Mutating a helical minibinder against a Planctobacterium marinum adhesin domain

The starting design was a three-helix minibinder of 77 residues. It laid its first and third helices across the strands and loops of its target, an adhesin domain-containing protein from Planctobacterium marinum. All structures and effects on binding described here came from computation, not experiment.

Target sequence: MKTKIALAIAATLFTSASFAKDRVNLSESIDLSENAQVHFEVAVGSIQIETYDGDTIKLDIEVKESDNDWFSSADLDDVELKVRGDADDISLEIDVEDVVQTWIVKLPKTANIEIDLGVGEVEIEDFERSASIDVGVGEVDIELASDNYREIELESGVGGADLDGFKGADRERNIVNESIEWRGTGEYEIEIDVGVGDIDVRD

Starting design: SSVMEELFELIDEFWEIVEKFKKGDRKENREEYEEELDDFLDKFEKFVKKNPGSPLVKFIEKPMKRAAGRLRAAIEQ

In silico complex, binder last:
Amino acid sequence: MKTKIALAIAATLFTSASFAKDRVNLSESIDLSENAQVHFEVAVGSIQIETYDGDTIKLDIEVKESDNDWFSSADLDDVELKVRGDADDISLEIDVEDVVQTWIVKLPKTANIEIDLGVGEVEIEDFERSASIDVGVGEVDIELASDNYREIELESGVGGADLDGFKGADRERNIVNESIEWRGTGEYEIEIDVGVGDIDVRD
Amino acid sequence: SSVMEELFELIDEFWEIVEKFKKGDRKENREEYEEELDDFLDKFEKFVKKNPGSPLVKFIEKPMKRAAGRLRAAIEQ
Repeated sequence: MKTKIALAIAATLFTSASFAKDRVNLSESIDLSENAQVHFEVAVGSIQIETYDGDTIKLDIEVKESDNDWFSSADLDDVELKVRGDADDISLEIDVEDVVQTWIVKLPKTANIEIDLGVGEVEIEDFERSASIDVGVGEVDIELASDNYREIELESGVGGADLDGFKGADRERNIVNESIEWRGTGEYEIEIDVGVGDIDVRD
Repeated sequence: SSVMEELFELIDEFWEIVEKFKKGDRKENREEYEEELDDFLDKFEKFVKKNPGSPLVKFIEKPMKRAAGRLRAAIEQ
């Protein structure tokens, strides 16, 4: 008779940990049309996007309080993913105050995106469509899988901007801000604005 | 008011300094911008000390200090 007491305690601890609510994990899968526009709205946190060959957006989101339960102003019982729009034009948001949100996203390669982030970081890999990204305070890091662009615009109010792998970019560097504009012959557009922070885009 | 709301108010204050600096006479108003940035930094450091161990403060502190340092360098040139 081995450690029945230890296994029972371990099982109880896992069950008790499931009831300890300092975070909520959400998983969602939503069908998208080809060339869908997807809008992400995140007050504080990080957004990590990888593209893949598929037709559903796959979301794994951790919503986490920044305080203890008895000091928390956040209500994790009300955490839900708000999905607005349809398969052509969809908006995604978790509208809860005083939480940190970690979004891990698998996005169809055919989707266009819009990101509004108050404070935090955006990381995107293997992206090949149009993007419009606004971050109040934070960083944007994008690895592009294509040079099929007619325009790439990067602007940081206080901070830096870097565009690597696109020859002939026009760079303007002022005392506090930096902007980059590149024009090509392709089909898509990228526009990134960061109030305070850095922008890194590369091919 | 929550920790995050206090941080946004500080970020807004920082933005106001940057906007004034961009739009104003930088030579004429240099001392004013330096004083406003000093005031922002005092408030930001108090916010940081008031909230020790905050995961939000942990994420924000370095980036905000770096941005403030770059803005100071620009004002003083």

The site was rich in valine and glycine, which offer small nonpolar side chains and exposed backbone. Along binder helix 1, M4 met target V44, F8 met target V119, and I11 met target V137. Binder F14, W15 and V18 covered target G157, V158, G195 and V196, while binder F21 reached target I175. From helix 3, P55, I60 and A74 rested on target S66, V119 and I175, respectively. The binder's N-terminus lay beside the target's acidic E97 and D98. Each design was made by mutating the best binder so far, called the template.

The first design carried E5I/F59M. Binder E5 had sat near the like charge of target E97, and F59 had no consistent partner. Predicted binding was unchanged, and the template stayed. The design could not be placed reliably on the target, so it was unclear why removing a possible repulsion brought no net gain.

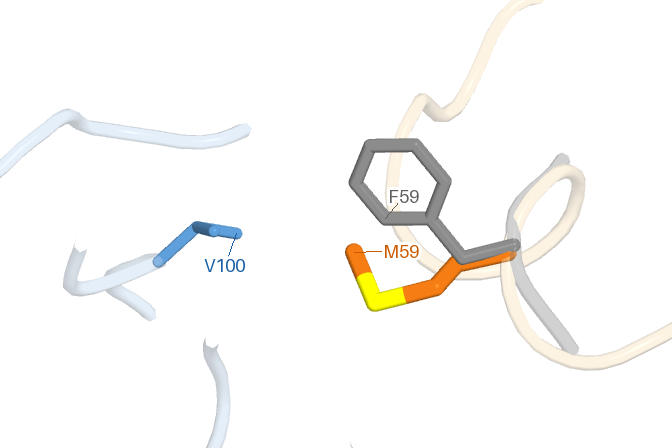
F59M is overlaid on the template's pose near target V100, with the old side chain gray, the new one orange and target residues blue. Each close-up shows one of several predicted models, with close polar atoms joined by dashes; the description keeps to bonds found in a majority of the models.

In F14K/R26E/A67R, the original F14 had rested on target V158 and V196, which binder A67 only grazed, and R26 had brushed target I175. The design was a poorer predicted binder. Its placement was uncertain, though burying positive charges against valines would plausibly be costly.

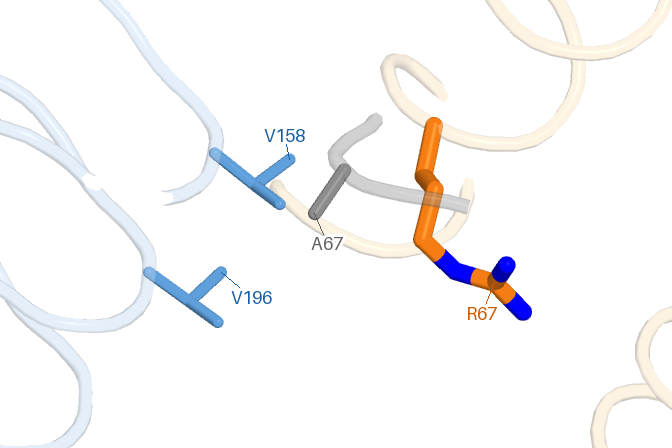
A67R is overlaid on the template's pose beside target V158 and V196.

M64Q replaced a helix 3 methionine in light contact with target V137. It was predicted to weaken binding. No dependable model of the complex emerged, but a polar amide may have suited this nonpolar spot less well.

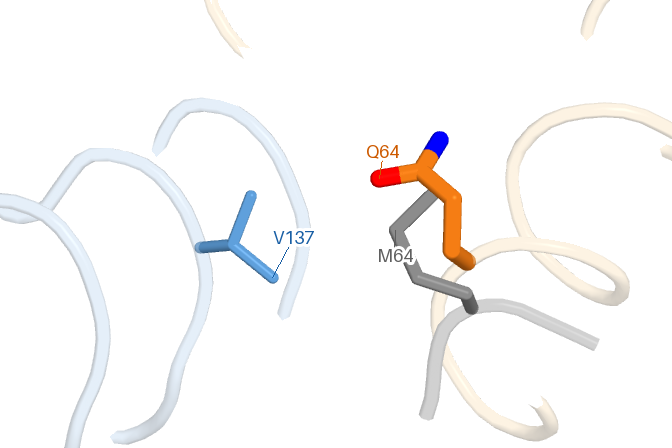
M64Q is shown with target V137.

Next came F14Y/R70K/L71E. F14 had covered target V158 and V196, R70 had lacked a stable contact, and L71 had just reached target V176. This design came out behind in the prediction. With its position unresolved, the loss could not be traced to any one mutation.

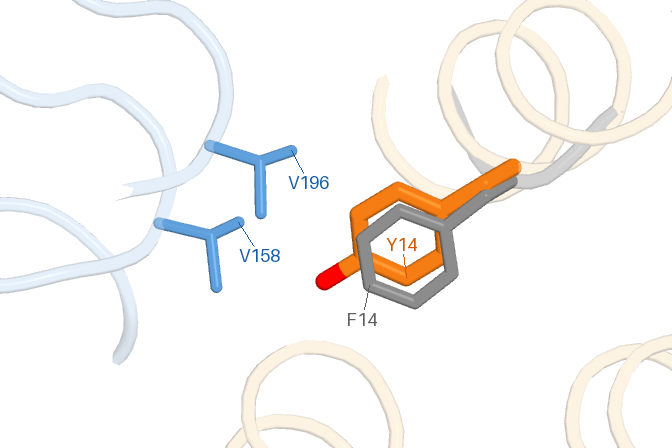
F14Y is overlaid on the template's pose beside target V158 and V196.

V3L/W15F/F59L changed a valine that skimmed target D98, a tryptophan lying on target G157 and G195, and the unengaged F59. The result was a far better predicted binder and became the template. The binder shifted, bringing L3 onto target D67, F15 onto target G195 and V196, and L59 onto target G45, G120 and E121. Binder P52 and S54 gained hydrogen bonds to target N68 and S66, respectively, while binder A74 drew back from target I175. Smaller side chains at 15 and 59 may have let the helices settle more closely, but the credit belonged to the three mutations together.

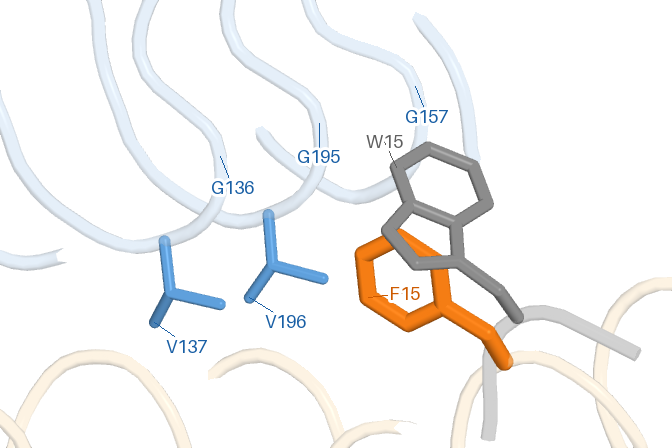
W15F is shown among target G136, V137, G157, G195 and V196.

On this template, K22F replaced a helix 1 lysine at the fringe of target I175. The mutation was predicted to be strongly deleterious. No reliable binding position was found, leaving no contacts to explain so large a loss.

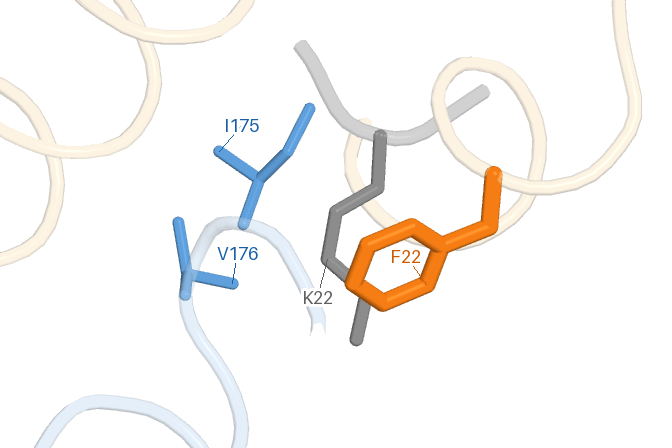
K22F is shown beside target I175 and V176.

S1A/R70K altered both ends of the interface. S1 had hydrogen-bonded to target D98 through its backbone and side chain, and R70 had come to lie on target V158, G159 and V176. Predicted binding was greatly reduced. Binder A1 held no lasting contact, K70 only grazed target V158, and the bond from binder P52 to target N68 disappeared. Losing either the serine hydroxyl or arginine's broad, flat guanidinium group could have been responsible.

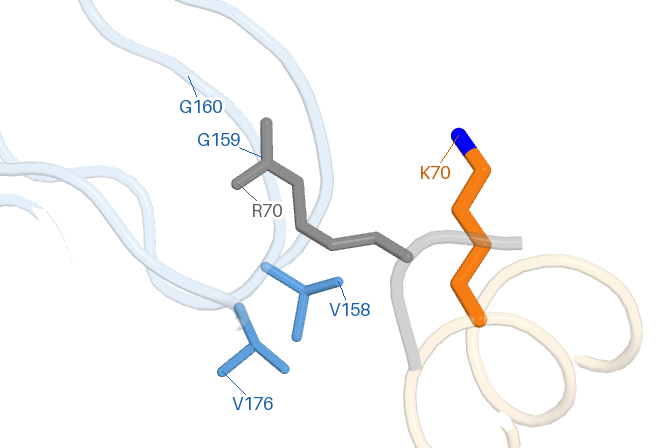
R70K is shown with target V158, G159, G160 and V176.

The following design was S1K/G53S/L59Y. S1 had bonded to target D98, the G53 backbone had bonded to target N68, and L59 had fitted against target G45, G120 and E121. It came out far behind in the prediction and could not be positioned with confidence. Tyrosine may have been too bulky at 59, although either of the other mutations could have disturbed a hydrogen bond.

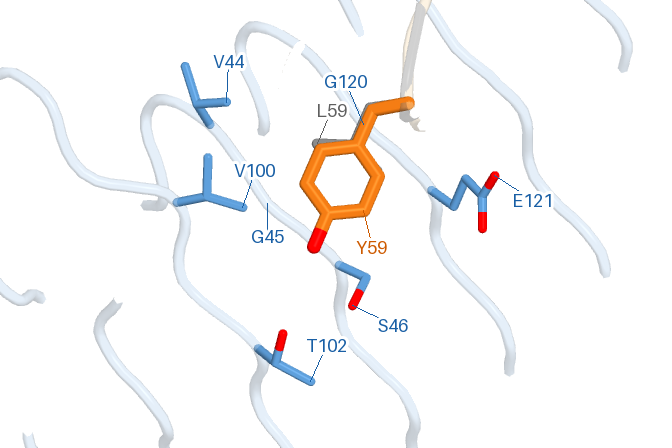
L59Y is overlaid on the template's pose near target V44, G45, V100, G120 and E121.

F15Y/F21V/K22D involved F15, which lay on target G195 and V196, and F21 and K22, which met target I175 closely and faintly, respectively. The combination was predicted to be neutral and was not kept. Y15 stayed on target V196 and hydrogen-bonded to the backbone of target G136, while V21 and D22 scarcely reached target I175. The new bond may have offset the reduced packing at 21.

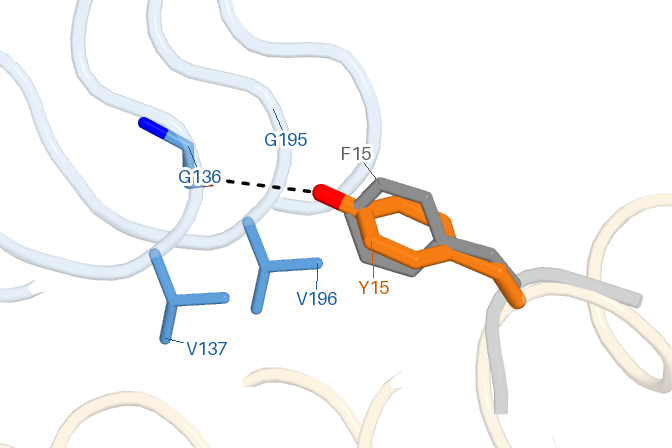
F15Y is shown with target G136, V137, G195 and V196.

S1H/F14Y/R70T replaced the serine bonded to target D98, the phenylalanine on target V196, and the arginine spanning target V158, G159 and V176. These mutations were predicted to weaken binding. H1 found no steady partner and T70 lost target G159, whereas Y14 kept its contact. Binder P63 and A67 also loosened from target G138 and V158. As with S1A/R70K, the contacts suggested a cost at position 1 or 70 without separating them.

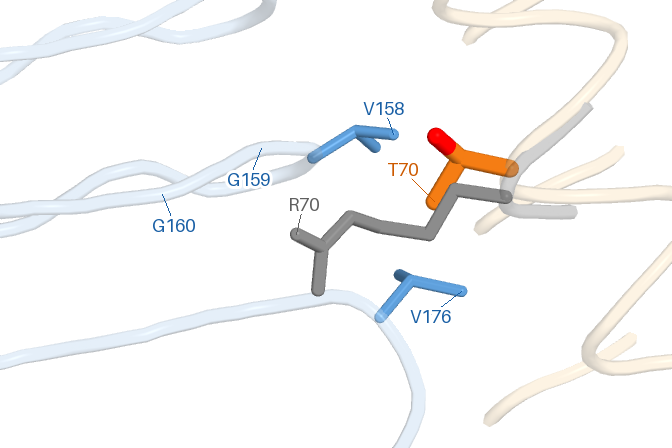
R70T is shown with target V158, G159, G160 and V176.

In M4Q/A74G, the methionine had leaned on target V44 and D98, and the alanine had lightly touched target I175 and V176. Predicted binding improved, making this the new template. Q4 preserved the methionine's contacts and added hydrogen bonds with target D98, involving the backbones of both residues, while G74 stayed peripheral. Binder S2 and L3 gained hydrogen bonds to target E97 and D98, although binder L59 left target G45 and G120. Glutamine can both pack and hydrogen-bond, which made it the likelier contributor, but it was not tested alone.

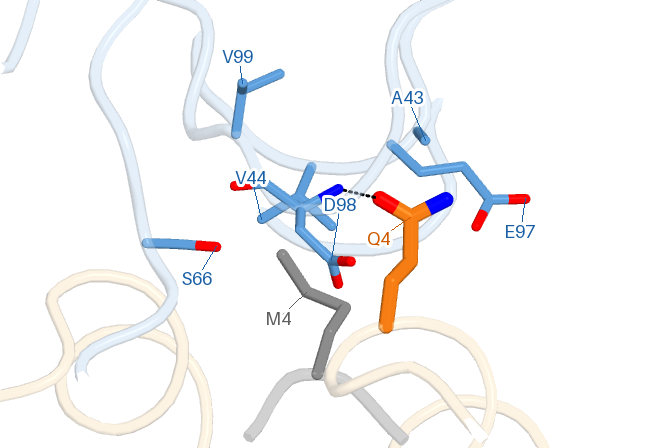
M4Q is shown among target A43, V44, S66, E97, D98 and V99.

L59V/I60S shortened neighboring helix 3 residues that had rested on target V100 and V119, respectively. The design came out level in the prediction, so the template stood. V59 met target V44 and V119, while S60 retained only a slight contact with the latter. Binder F8, L56 and P63 gained packing as L3, Q4 and F8 lost some, and these changes may have cancelled.

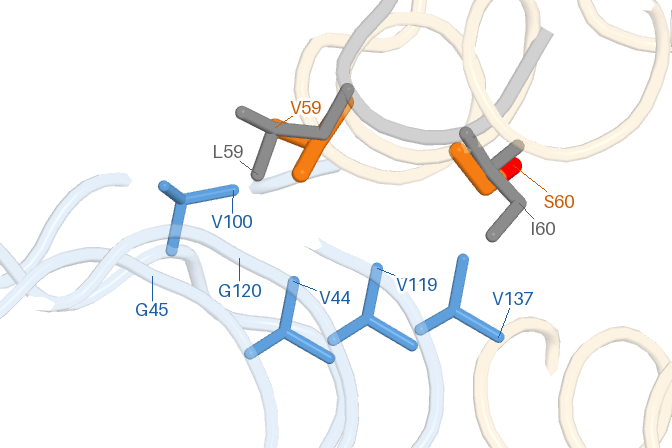
L59V/I60S is shown near target V44, V100, V119 and V137.

Q4L/F15K/P55K replaced the glutamine bonded to target D98, the ring covering target G136, G195 and V196, and the proline against target K64 and S66. This was a much poorer predicted binder. The binder moved, neither lysine held a contact, and L4 touched target S66 and D98 without hydrogen bonding. The bonds from binder S2 and L3 also vanished. Losing polar anchoring and nonpolar packing together probably accounted for the size of the drop.

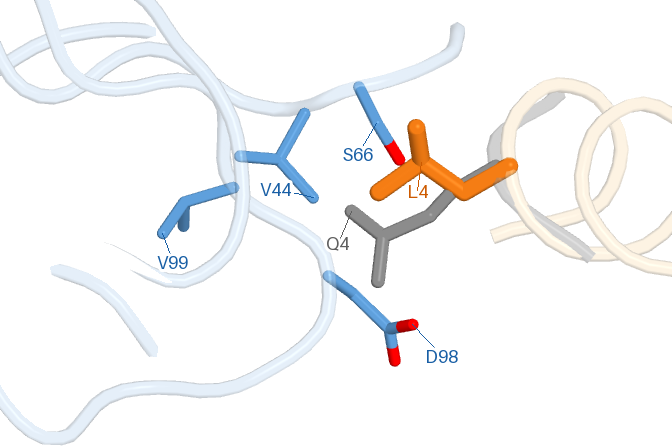
Q4L is shown near target V44, S66, D98 and V99, with the old binder overlaid on the new pose.

I11V trimmed a helix 1 side chain that sat on target V137. Predicted binding was unchanged, and I11 was retained. Valine reached the same partner, which apparently sufficed, even though the bond from binder S2 to target E97 was lost.

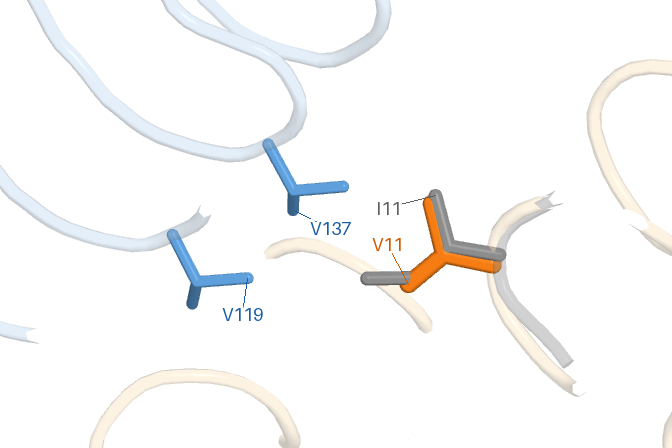
I11V is shown with target V119 and V137.

F21Y added a hydroxyl to the ring lying on target I175 and V176. It was predicted to be neutral and was not carried forward. Y21 kept target V176, binder K22 lost it, and binder Q77 picked up target I175, suggesting an even exchange of contacts at this edge.

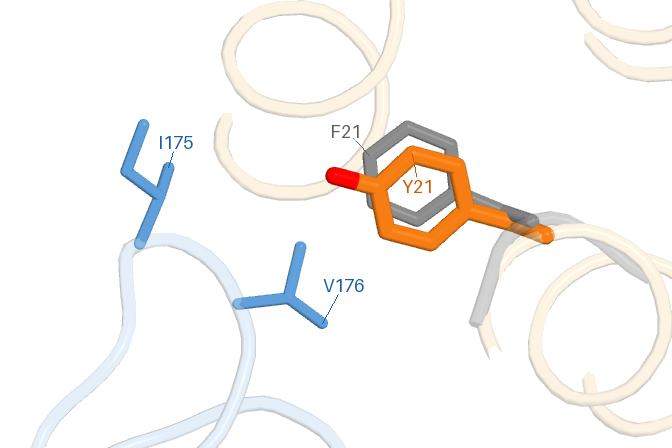
F21Y is shown beside target I175 and V176.

A67D put a carboxylate where alanine had met target V158 and V196. The prediction placed it about level with the template, which remained. D67 still touched target V196, and binder R70 formed a salt bridge with target D198, while binder K22 lost its bond to the backbone of target G157. The salt bridge may have compensated for that loss and for placing a charge beside valine.

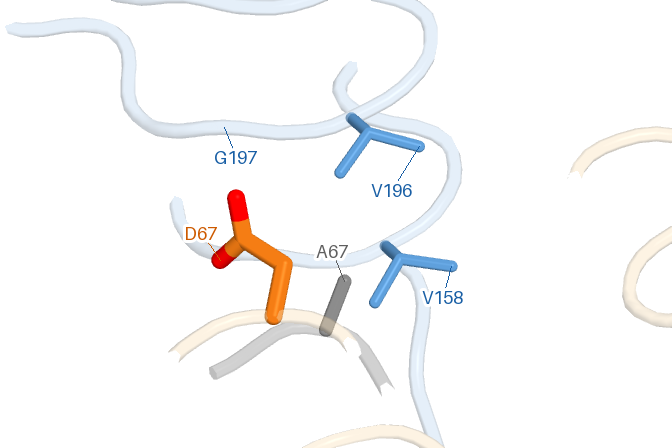
A67D is shown with target V158, V196 and G197.

I60A cut back the isoleucine resting on target V119. It was predicted to strengthen binding and was adopted. A60 itself hardly reached that valine, but binder F8 gained target V44, L56 gained target D98, and P63 gained target V137. Contacts with target G118 and N68 were lost. A smaller residue probably let its neighbors approach the target. L59V/I60S had produced the same gains with no net predicted benefit, perhaps because of serine's polarity or the accompanying mutation.

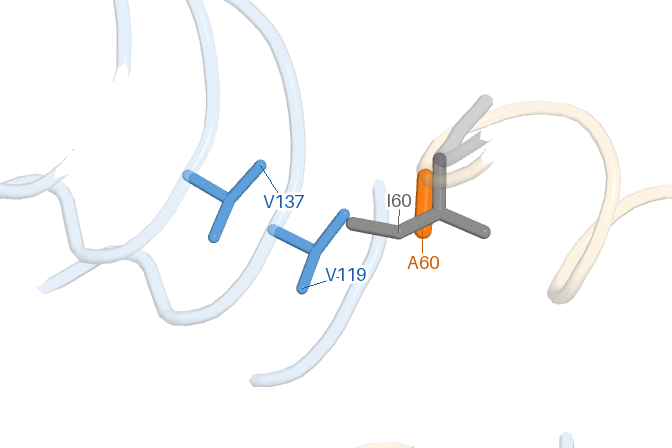
I60A is shown with target V119 and V137.

That design was the best overall. It carried V3L/M4Q/W15F/F59L/I60A/A74G, had a confidently modelled interface, and was a far better predicted binder than the start.

Final design: SSLQEELFELIDEFFEIVEKFKKGDRKENREEYEEELDDFLDKFEKFVKKNPGSPLVKLAEKPMKRAAGRLRAGIEQ

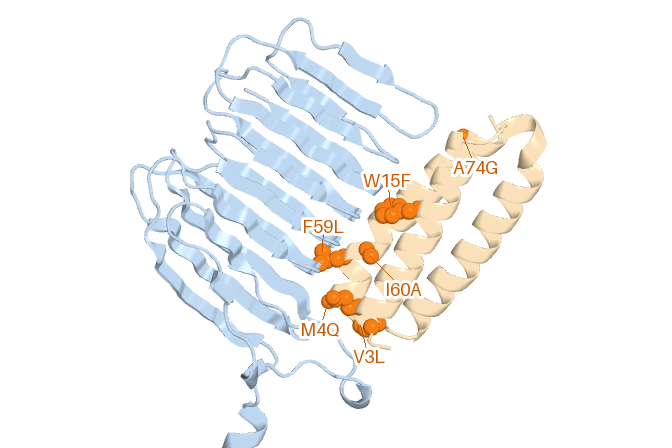
The final complex is shown with the target pale blue, the binder pale orange and side chains that differ from the start as orange spheres.

Against this target, the predictions favored a nonpolar stripe on binder helix 1, formed by F8, I11, F14, F15, V18 and F21, over the target's valines, glycines and I175. Valine at 11 and tyrosine at 21 were tolerated, as was tyrosine at 15 in combination. At target E97 and D98, they favored uncharged hydrogen-bonding partners, supplied by binder S2, the L3 backbone and Q4. On helix 3, they favored a modest aliphatic residue at 59, alanine at 60, methionine at 64 and arginine at 70 across target V158 and G159, with binder R66 pairing with target D198.

The clearest mutations to avoid were K22F and M64Q, each predicted to be deleterious alone. Replacing S1, F14 or R70, or introducing lysine at 15 or tyrosine at 59, also accompanied reduced predicted binding, though these were tested only in combinations. Overall, the predictions favored keeping the nonpolar face intact, hydrogen-bonding to the target's acidic loop, and trimming bulk where that appeared to let neighboring residues reach the surface.